The starting design was a 76-residue minibinder that sat against the bacterial acetyltransferase YpeA, meeting it with its first helix, three strands and the loops between them. Every structure and effect described here was predicted by computation, and none came from a binding measurement.

Target sequence: MKEWLPSANWDPVLTVRRAVPADARAIARTYVDCWRRAYAGILPASYLAGLSYEAFERHWKRTLSTGGWAFVSEVEGRIVGVASGGRSRRPRLGRGEIYVLYVDENWQGRGIGRCLFDACHYELAVRRCSGLVVWVLAANPARGFYERLGGVLADENTLEIAGVPLREVAYVWPD

Starting binder sequence: MKAVVTVRTDSLEVLDEFVEEIEKEKPEGIQVEGPPIGAIITVDYEDEEELEELKDLLKELKKELGKRKPIEVEIN

Computed backbone of the complex, before any changes:
């Protein structure tokens, strides 16, 4: 008999599932809100304030309607996390990539990120993508998450957002 | 046959317009994935003429949209 109690760990409405196009608005909200928090003090405040929920919604709807995929985490019908993946932008590092993995601040530290990562990793394996790559900002303290999942630091790159040069690093999981 | 187009820009509006213009030319043979600032667009084509038309379109889009915001475009 499994212990069953009405507690935070009891919350049976916490699920991870494949996203559908109808989720695009909620995904966009989660993504933008997480971005604004993650890049506060790194990117110009005016740039972050100007991010458009509508533009992100159109992007996510288009992705999910044209054969792209994502997973969402839900609590009582509310999306609190999102992860997506697909073909790698740098095939030499691995054929599959997780592009996006964000969990709402109020829901972090509960294993949701691990569940989203595992869902994406499995999906890439089903799609026969040999090797997995994740790019993350070098300055992002959440890098430790990928290291704890066994990611190996393999490359770095510089990108520019709103005129700000940022360094990103690649973690790989070889197959 | 499939062409893989990688696009980087820090403007979602520019990205949305870029993808939309490709969709106008290829409404059935397009797949979009990747992060919002680095889309990966897979486009079906039948022959070398269609591939060259796609390359011409990408060149024009890079030129026109690049006037507004930096945009990087690659095709493989």
């Amino acid at each position: 008999m499994k212990e069953w109690l009405p507690s935070a760990n009891w919350d049976p409405v916490l699920t991870v599932r494949r996203a559908v196009p109808a989720d695009a608005r909620a995904i966009a909200r989660t993504y933008v809100d997480c971005w604004r928090r993650a890049y506060a003090g790194i990117l110009p405040a005016s740039y972050l304030a100007g991010l458009s929920y509508e533009a992100f919604e159109r992007h996510w709807k288009r992705t999910l309607s044209t054969g792209g995929w994502a997973f969402v985490s839900e609590v009582e019908g509310r999306i609190v996390g999102v992860a997506s993946g697909g073909r790698s932008r740098r095939p030499r590092l691995g054929r599959g990539e997780i592009y996006v993995l964000y969990v709402d601040e109020n829901w972090q530290g509960r294993g949701i990120g691990r569940c989203l990562f595992d869902a994406c990793h499995y999906e890439l394996a089903v799609r026969r993508c040999s090797g997995l790559v994740v790019w993350v900002l070098a300055a992002n303290p959440a890098r430790g998450f990928y290291e704890r999942l066994g990611g190996v630091l393999a490359d770095e790159n510089t990108l520019e957002i709103a005129g700000v040069p940022l360094r990103e690093v690649a973690y790989v999981w070889p197959d | 046959m499939k062409a893989v187009v990688t696009v980087r820009t820090d403007s979602l509006e520019v990205l949305d317009e870029f993808v939309e213009e490709i969709e106008k030319e290829k409404p059935e043979g397009i797949q979009v994935e990747g992060p919002p600032i680095g889309a990966i667009i897979t486009v079906d084509y039948e022959d070398e003429e269609e591939l060259e038309e796609l390359k011409d379109l990408l060149k024009e889009l890079k030129k026109e949209l690049g006037k507004r915001k930096p945009i990087e475009v690659e095709i493989n």

Along the binder's first helix, L12 rested on target A55 and F56, while D16 and E23 paired with arginines of the same target helix. In a binder loop, P35, P36 and I37 lay against a largely aromatic target surface that included Y31, W35, F56 and Y99. Binder D10 made hydrogen bonds with target Y47 and A162, the backbone of binder V32 bonded to target T66, and binder I40 leaned on target R87, R89 and Y99.

Trial 1 made the replacement L12->M, and the design was predicted to bind better. Methionine kept leucine's contacts with target A55 and F56 and also reached H59, while binder D10 settled against target Y47. A longer, unbranched hydrophobic side chain probably followed this stretch of target helix more closely. The design became the baseline, the running best on which further replacements were made.

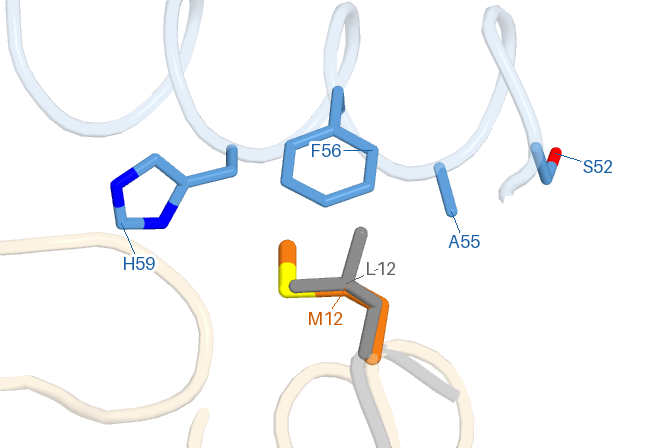
L12->M is shown beside target S52, A55, F56 and H59, with the old side chain in gray, the new one in orange and target residues in blue. The close-ups each come from a single predicted structure, whose polar contacts are dashed; a bond that most other predictions lack is treated as absent in the text.

In trial 2, M12->Y was strongly disfavored by the calculation. Tyrosine still met target A55 and F56, but it lay toward L51 and S52 and hydrogen-bonded to the backbone of G50 and S52. It no longer reached target H59, and binder D10 lost its packing against target Y47. The new hydrogen bonds, including one from binder G34 to target H59, apparently could not make up for the poorer fit of a rigid ring. M12 stayed.

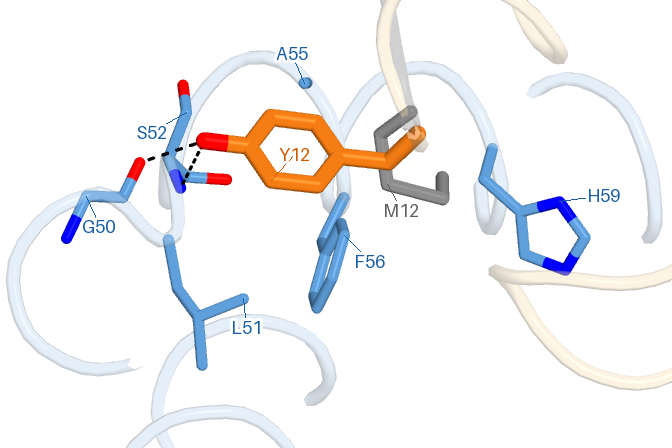
M12->Y is shown with target G50, L51, S52, A55, F56 and H59.

Trial 3 combined R8->G/E13->R/I40->V, which together were predicted to be harmful. Binder R8, on the first strand, had only grazed target L159, and E13, on the first helix, had only grazed target S52 and A55. Neither replacement held a lasting contact. On the third strand, the shorter valine kept target R89 and Y99 but lost R87. That loss may have mattered, as may glycine's tendency to loosen a strand, but the effects could not be separated. None of the replacements was kept.

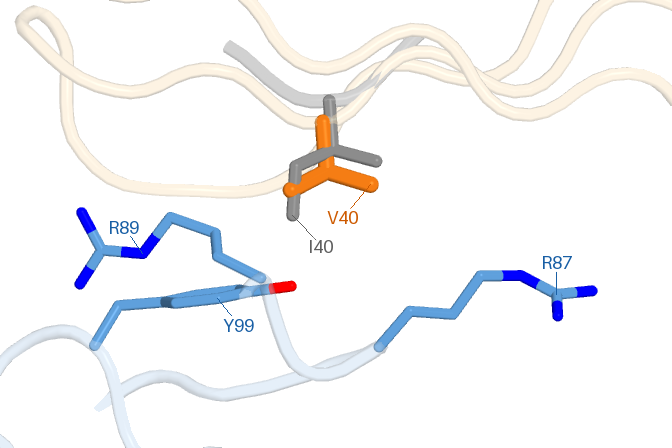
I40->V is shown against target R87, R89 and Y99.

With I40->Q alone, in trial 4, the design was predicted to bind worse. Glutamine remained against target R89 but exchanged isoleucine's packing on R87 and Y99 for hydrogen bonds, and binder V4 also came away from target R87. Arginine has a hydrocarbon stem and tyrosine a broad ring, so this polar-looking patch may be better served by a hydrophobic partner. The baseline retained I40.

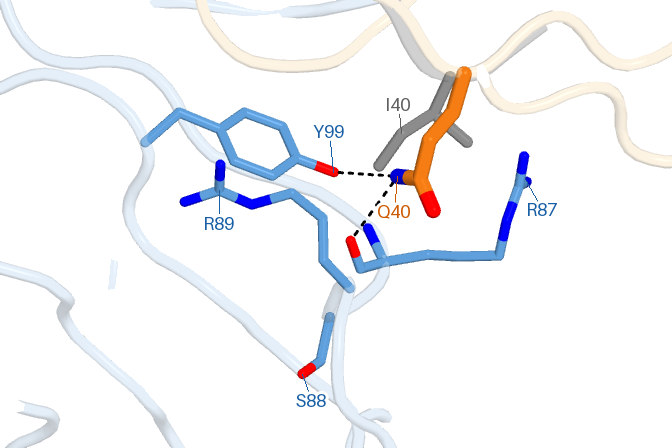
I40->Q is shown with target R87, S88, R89 and Y99.

Trial 5 tested M12->F, and the calculation disfavored it. The ring kept target F56 and gained Y47 and L51, but gave up A55 and H59. The backbone of binder G34 again bonded to target H59. Like tyrosine, phenylalanine settled away from the histidine that methionine reached, which suggested that an aromatic ring matched this surface less well than a flexible chain. Methionine remained in place.

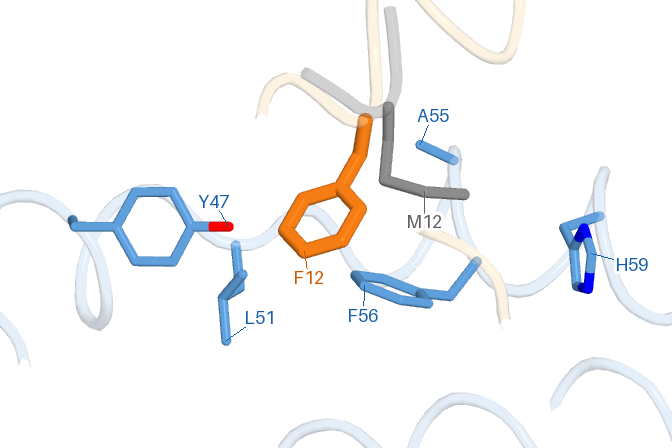
M12->F is shown among target Y47, L51, A55, F56 and H59.

The loop replacement G34->M, in trial 6, was predicted to be harmful. Glycine had made only glancing contact with target H59 and Y99, whereas methionine pushed in among target Y31, F56, H59 and W60. Binder P36 lost its packing on target Y31 and F56, instead meeting Y99 and bonding to Y31 through its backbone, and binder I40 lost target R89. The new side chain seemed to compete for space that the proline already filled well, and it was not carried forward.

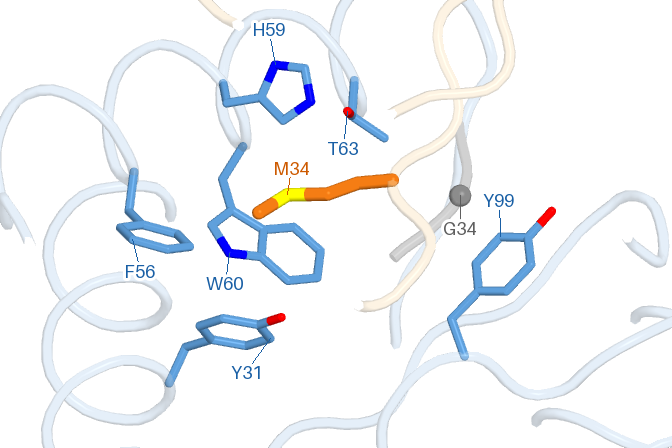
G34->M is shown with target Y31, F56, H59, W60, T63 and Y99.

Trial 7 made I30->V on the second strand, a replacement predicted to be harmless but of no clear benefit. Either side chain merely brushed target T66, so removing a methyl group here probably changed little at the interface. The baseline kept I30.

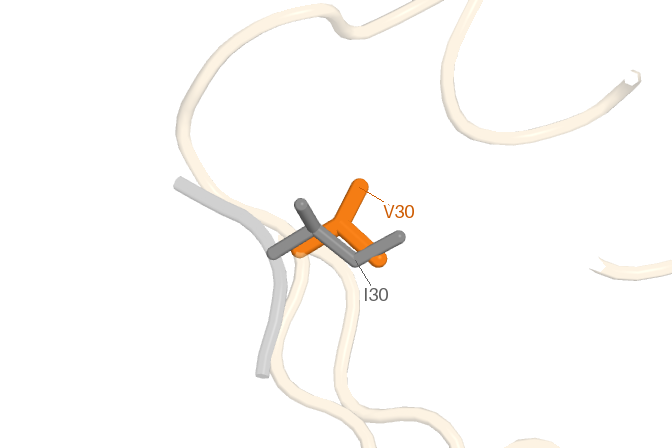
I30->V is shown with no target residue close enough to be drawn.

In trial 8, the design carrying V4->T/Q31->D/P35->E was predicted to bind worse. The binder shifted on the target. Its position 4 moved from target R87 to R89, position 31 from target G67 to Y99, and position 35 from target R89 and Y99 to W35 and L137. Binder R8 gained a salt bridge with target E168, but binder V32, E33 and P36 lost their packing on target R62, Y99 and F56, respectively. Removing the proline may have relaxed the loop, although any of the replacements could have contributed. All were discarded.

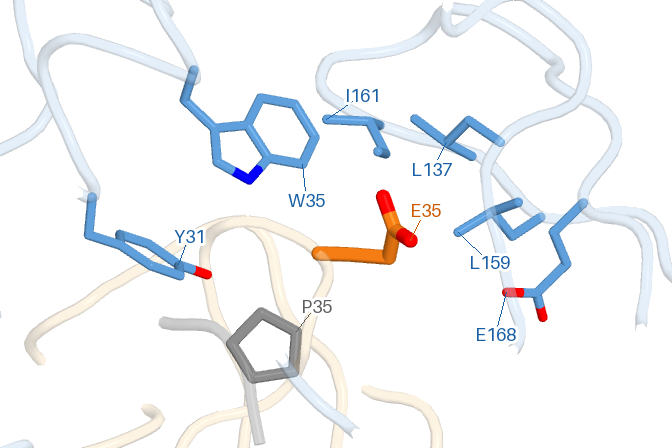
P35->E is shown near target Y31, W35, L137, L159, I161 and E168, with the old binder laid onto the new pose.

Trial 9 introduced D16->Q in the first helix and was disfavored by the calculation. Aspartate had formed salt bridges with target R58 and R62. Glutamine instead lay against target H59 and hydrogen-bonded to R62. Binder E20 picked up a salt bridge with target R62, while binder E33 lost its packing on target Y99. The longer side chain may have fitted less comfortably between the helices, though length and charge had changed together. The baseline was unchanged.

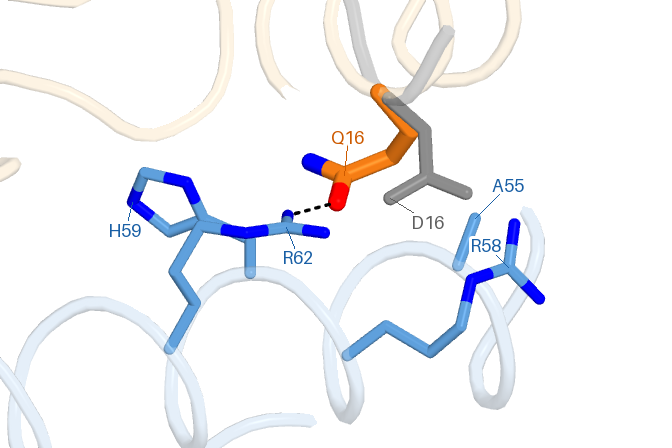
D16->Q is shown beside target A55, R58, H59 and R62.

For trial 10 the replacements were D10->W/M12->Y/G34->V, and the design was predicted to bind much worse. Tryptophan kept the backbone hydrogen bond to target Y47 and spread over E160, I161 and A162, but lost aspartate's bond to the A162 backbone. Tyrosine again left target H59 for the region around G50, and valine only skimmed target T63 and Y99. In the binder loop, P36 lost target Y31 and F56, and I37 lost target W35. M12->Y had been very unfavorable alone, so the cost of the other replacements remained uncertain. None was retained.

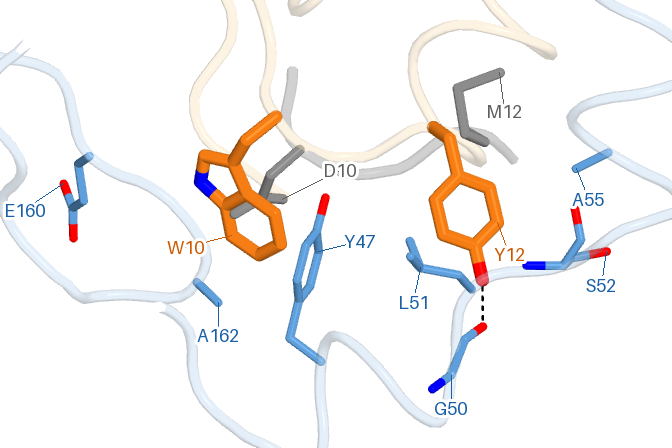
D10->W and M12->Y are shown with target Y47, G50, L51, S52, A55, E160 and A162.

Trial 11 made the single loop replacement P35->Q, which was predicted to be harmful. Glutamine lay against target R89 and Y99, as proline had. The neighboring binder P36, however, lost target F56, even as binder R8 paired with target E168 and the G34 backbone bonded to target T63. Proline restricts the backbone, and its value here probably lay in shaping the loop so that its neighbor met the aromatic patch. P35 was kept.

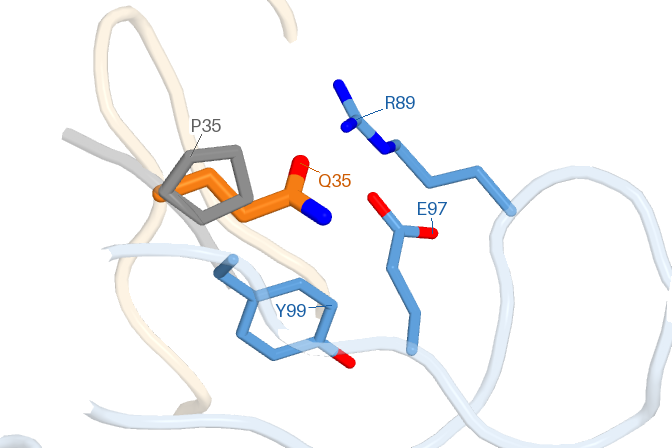
P35->Q is shown with target R89, E97 and Y99.

Trial 12 brought together M12->I/E33->I/P35->N, a set that the calculation disfavored. Isoleucine at position 12 touched the same target residues as methionine. At position 33, isoleucine kept target Y99 but lost glutamate's hydrogen bond to the R87 backbone, and asparagine at 35 left target R89 and Y99 for the backbone of W135. The binder moved, gaining contacts with target H59 and E168 while its Q31 and V32 let go of target G67, R62 and T66. The result was consistent with a structural role for P35 but did not isolate it. The baseline stood.

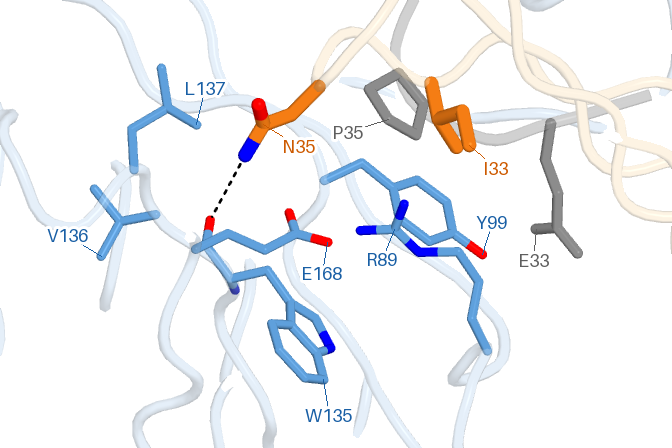
E33->I and P35->N are shown near target R89, Y99, W135, V136, L137 and E168, with the old binder laid onto the new pose.

In trial 13, D16->N was predicted to be helpful. Asparagine gave up the salt bridges with target R58 and R62, rested against R58 and hydrogen-bonded to the backbone of A55. Binder E20 formed a salt bridge with target R58, while binder V4 and E33 lost their packing on target R87 and Y99. Position 16 therefore did not appear to need a charge. An amide can donate a hydrogen bond to a backbone carbonyl, which charged aspartate cannot, and asparagine probably placed that group better than the longer glutamine had. This design, with M12 and N16, became the baseline.

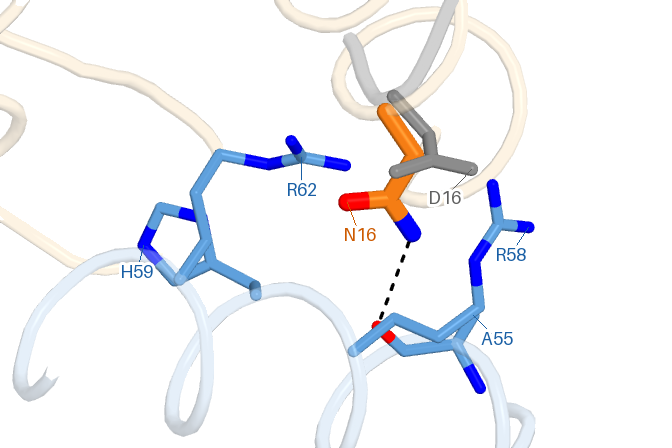
D16->N is shown beside target A55, R58, H59 and R62.

Trial 14 applied T6->K/E33->S/G38->R across the three strands and was favored by the calculation. Threonine had made no lasting contact, whereas lysine reached the backbone of target R89. Serine gave up glutamate's hydrogen bond and salt bridge with target R87 and only brushed T63 and Y99. Where glycine had scarcely met target H59, arginine lay on target L159 and paired with E168, despite coming near the positive R89. Binder R8 also bonded to the backbone of target E160, and binder E13 met target A55. The reach of the long basic side chains plausibly outweighed the loss at target R87, but no single replacement could be credited. All three entered the baseline.

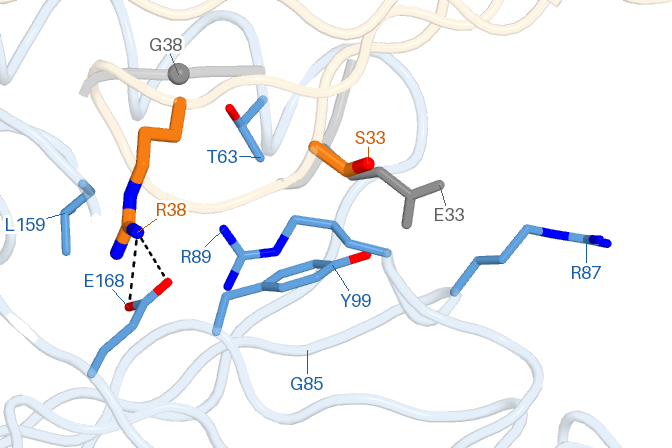
E33->S and G38->R are shown with target T63, G85, R87, R89, Y99, L159 and E168.

Trial 15 tested Q31->E on the second strand, and the design was predicted to bind much worse. Glutamine had rested on target G67, but glutamate formed a salt bridge with target R87, and the binder changed position. Binder V32 lost target R62 and its backbone bond to T66, and binder K6 lost its bond to target R89. New contacts arose from binder V32, S33 and P35 to target H59, R89 and W35, respectively. Since the side chain hardly changed in size, its charge probably drew the strand out of a better alignment. Q31 was retained.

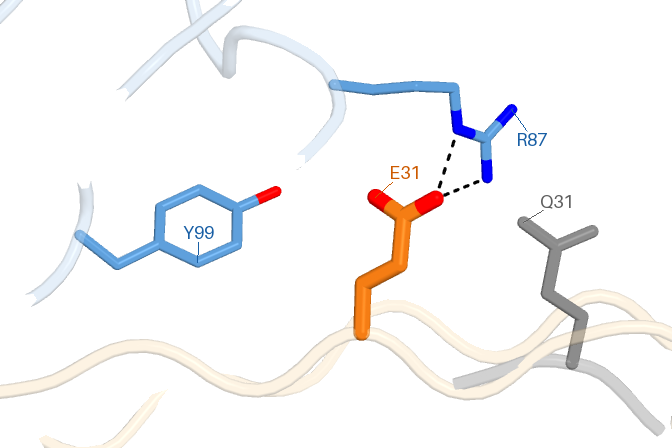
Q31->E is shown with target R87 and Y99, with the old binder laid onto the new pose.

The best design overall was that of trial 14, which carried T6->K/L12->M/D16->N/E33->S/G38->R. It was predicted to bind far better than the starting design, and its interface was modelled with confidence.

Final binder sequence: MKAVVKVRTDSMEVLNEFVEEIEKEKPEGIQVSGPPIRAIITVDYEDEEELEELKDLLKELKKELGKRKPIEVEIN

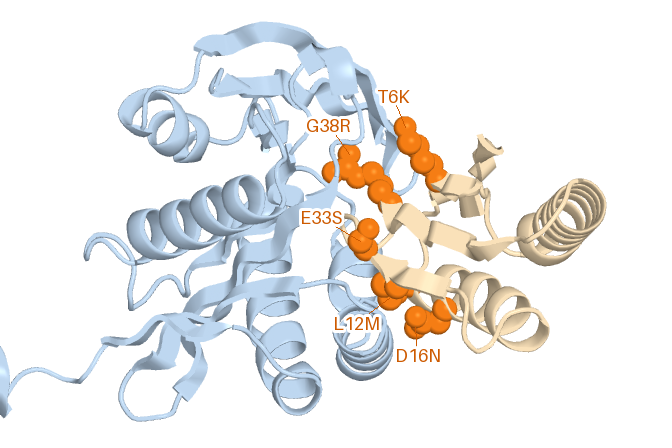
The whole final complex is shown with the target in pale blue, the binder in pale orange and the side chains that differ from the start as orange spheres.

Taken together, the predictions favored a binder helix with flexible, hydrophobic methionine at position 12 against target A55, F56 and H59, and a short amide at 16 for the backbone of target A55. In the binder loop they favored glycine at 34 and proline at 35, with P36 and I37 lying on the target's aromatic residues. On the strands they favored neutral glutamine at 31, isoleucine at 40 against target R89 and Y99 and, as a group, long basic side chains at 6 and 38 with serine at 33. The final interface also included the hydrogen bonds of binder D10 and V32 and the salt bridges from binder E20 and E23 to target R62, though none of these positions was tested alone.

The calculation disfavored aromatic rings at binder position 12, glutamine at 16 or 40, a negative charge at 31, added bulk at 34 and the loss of proline at 35. On this target, a new contact was generally not predicted to help when it came with P36 leaving target F56 or the binder's second strand leaving target T66.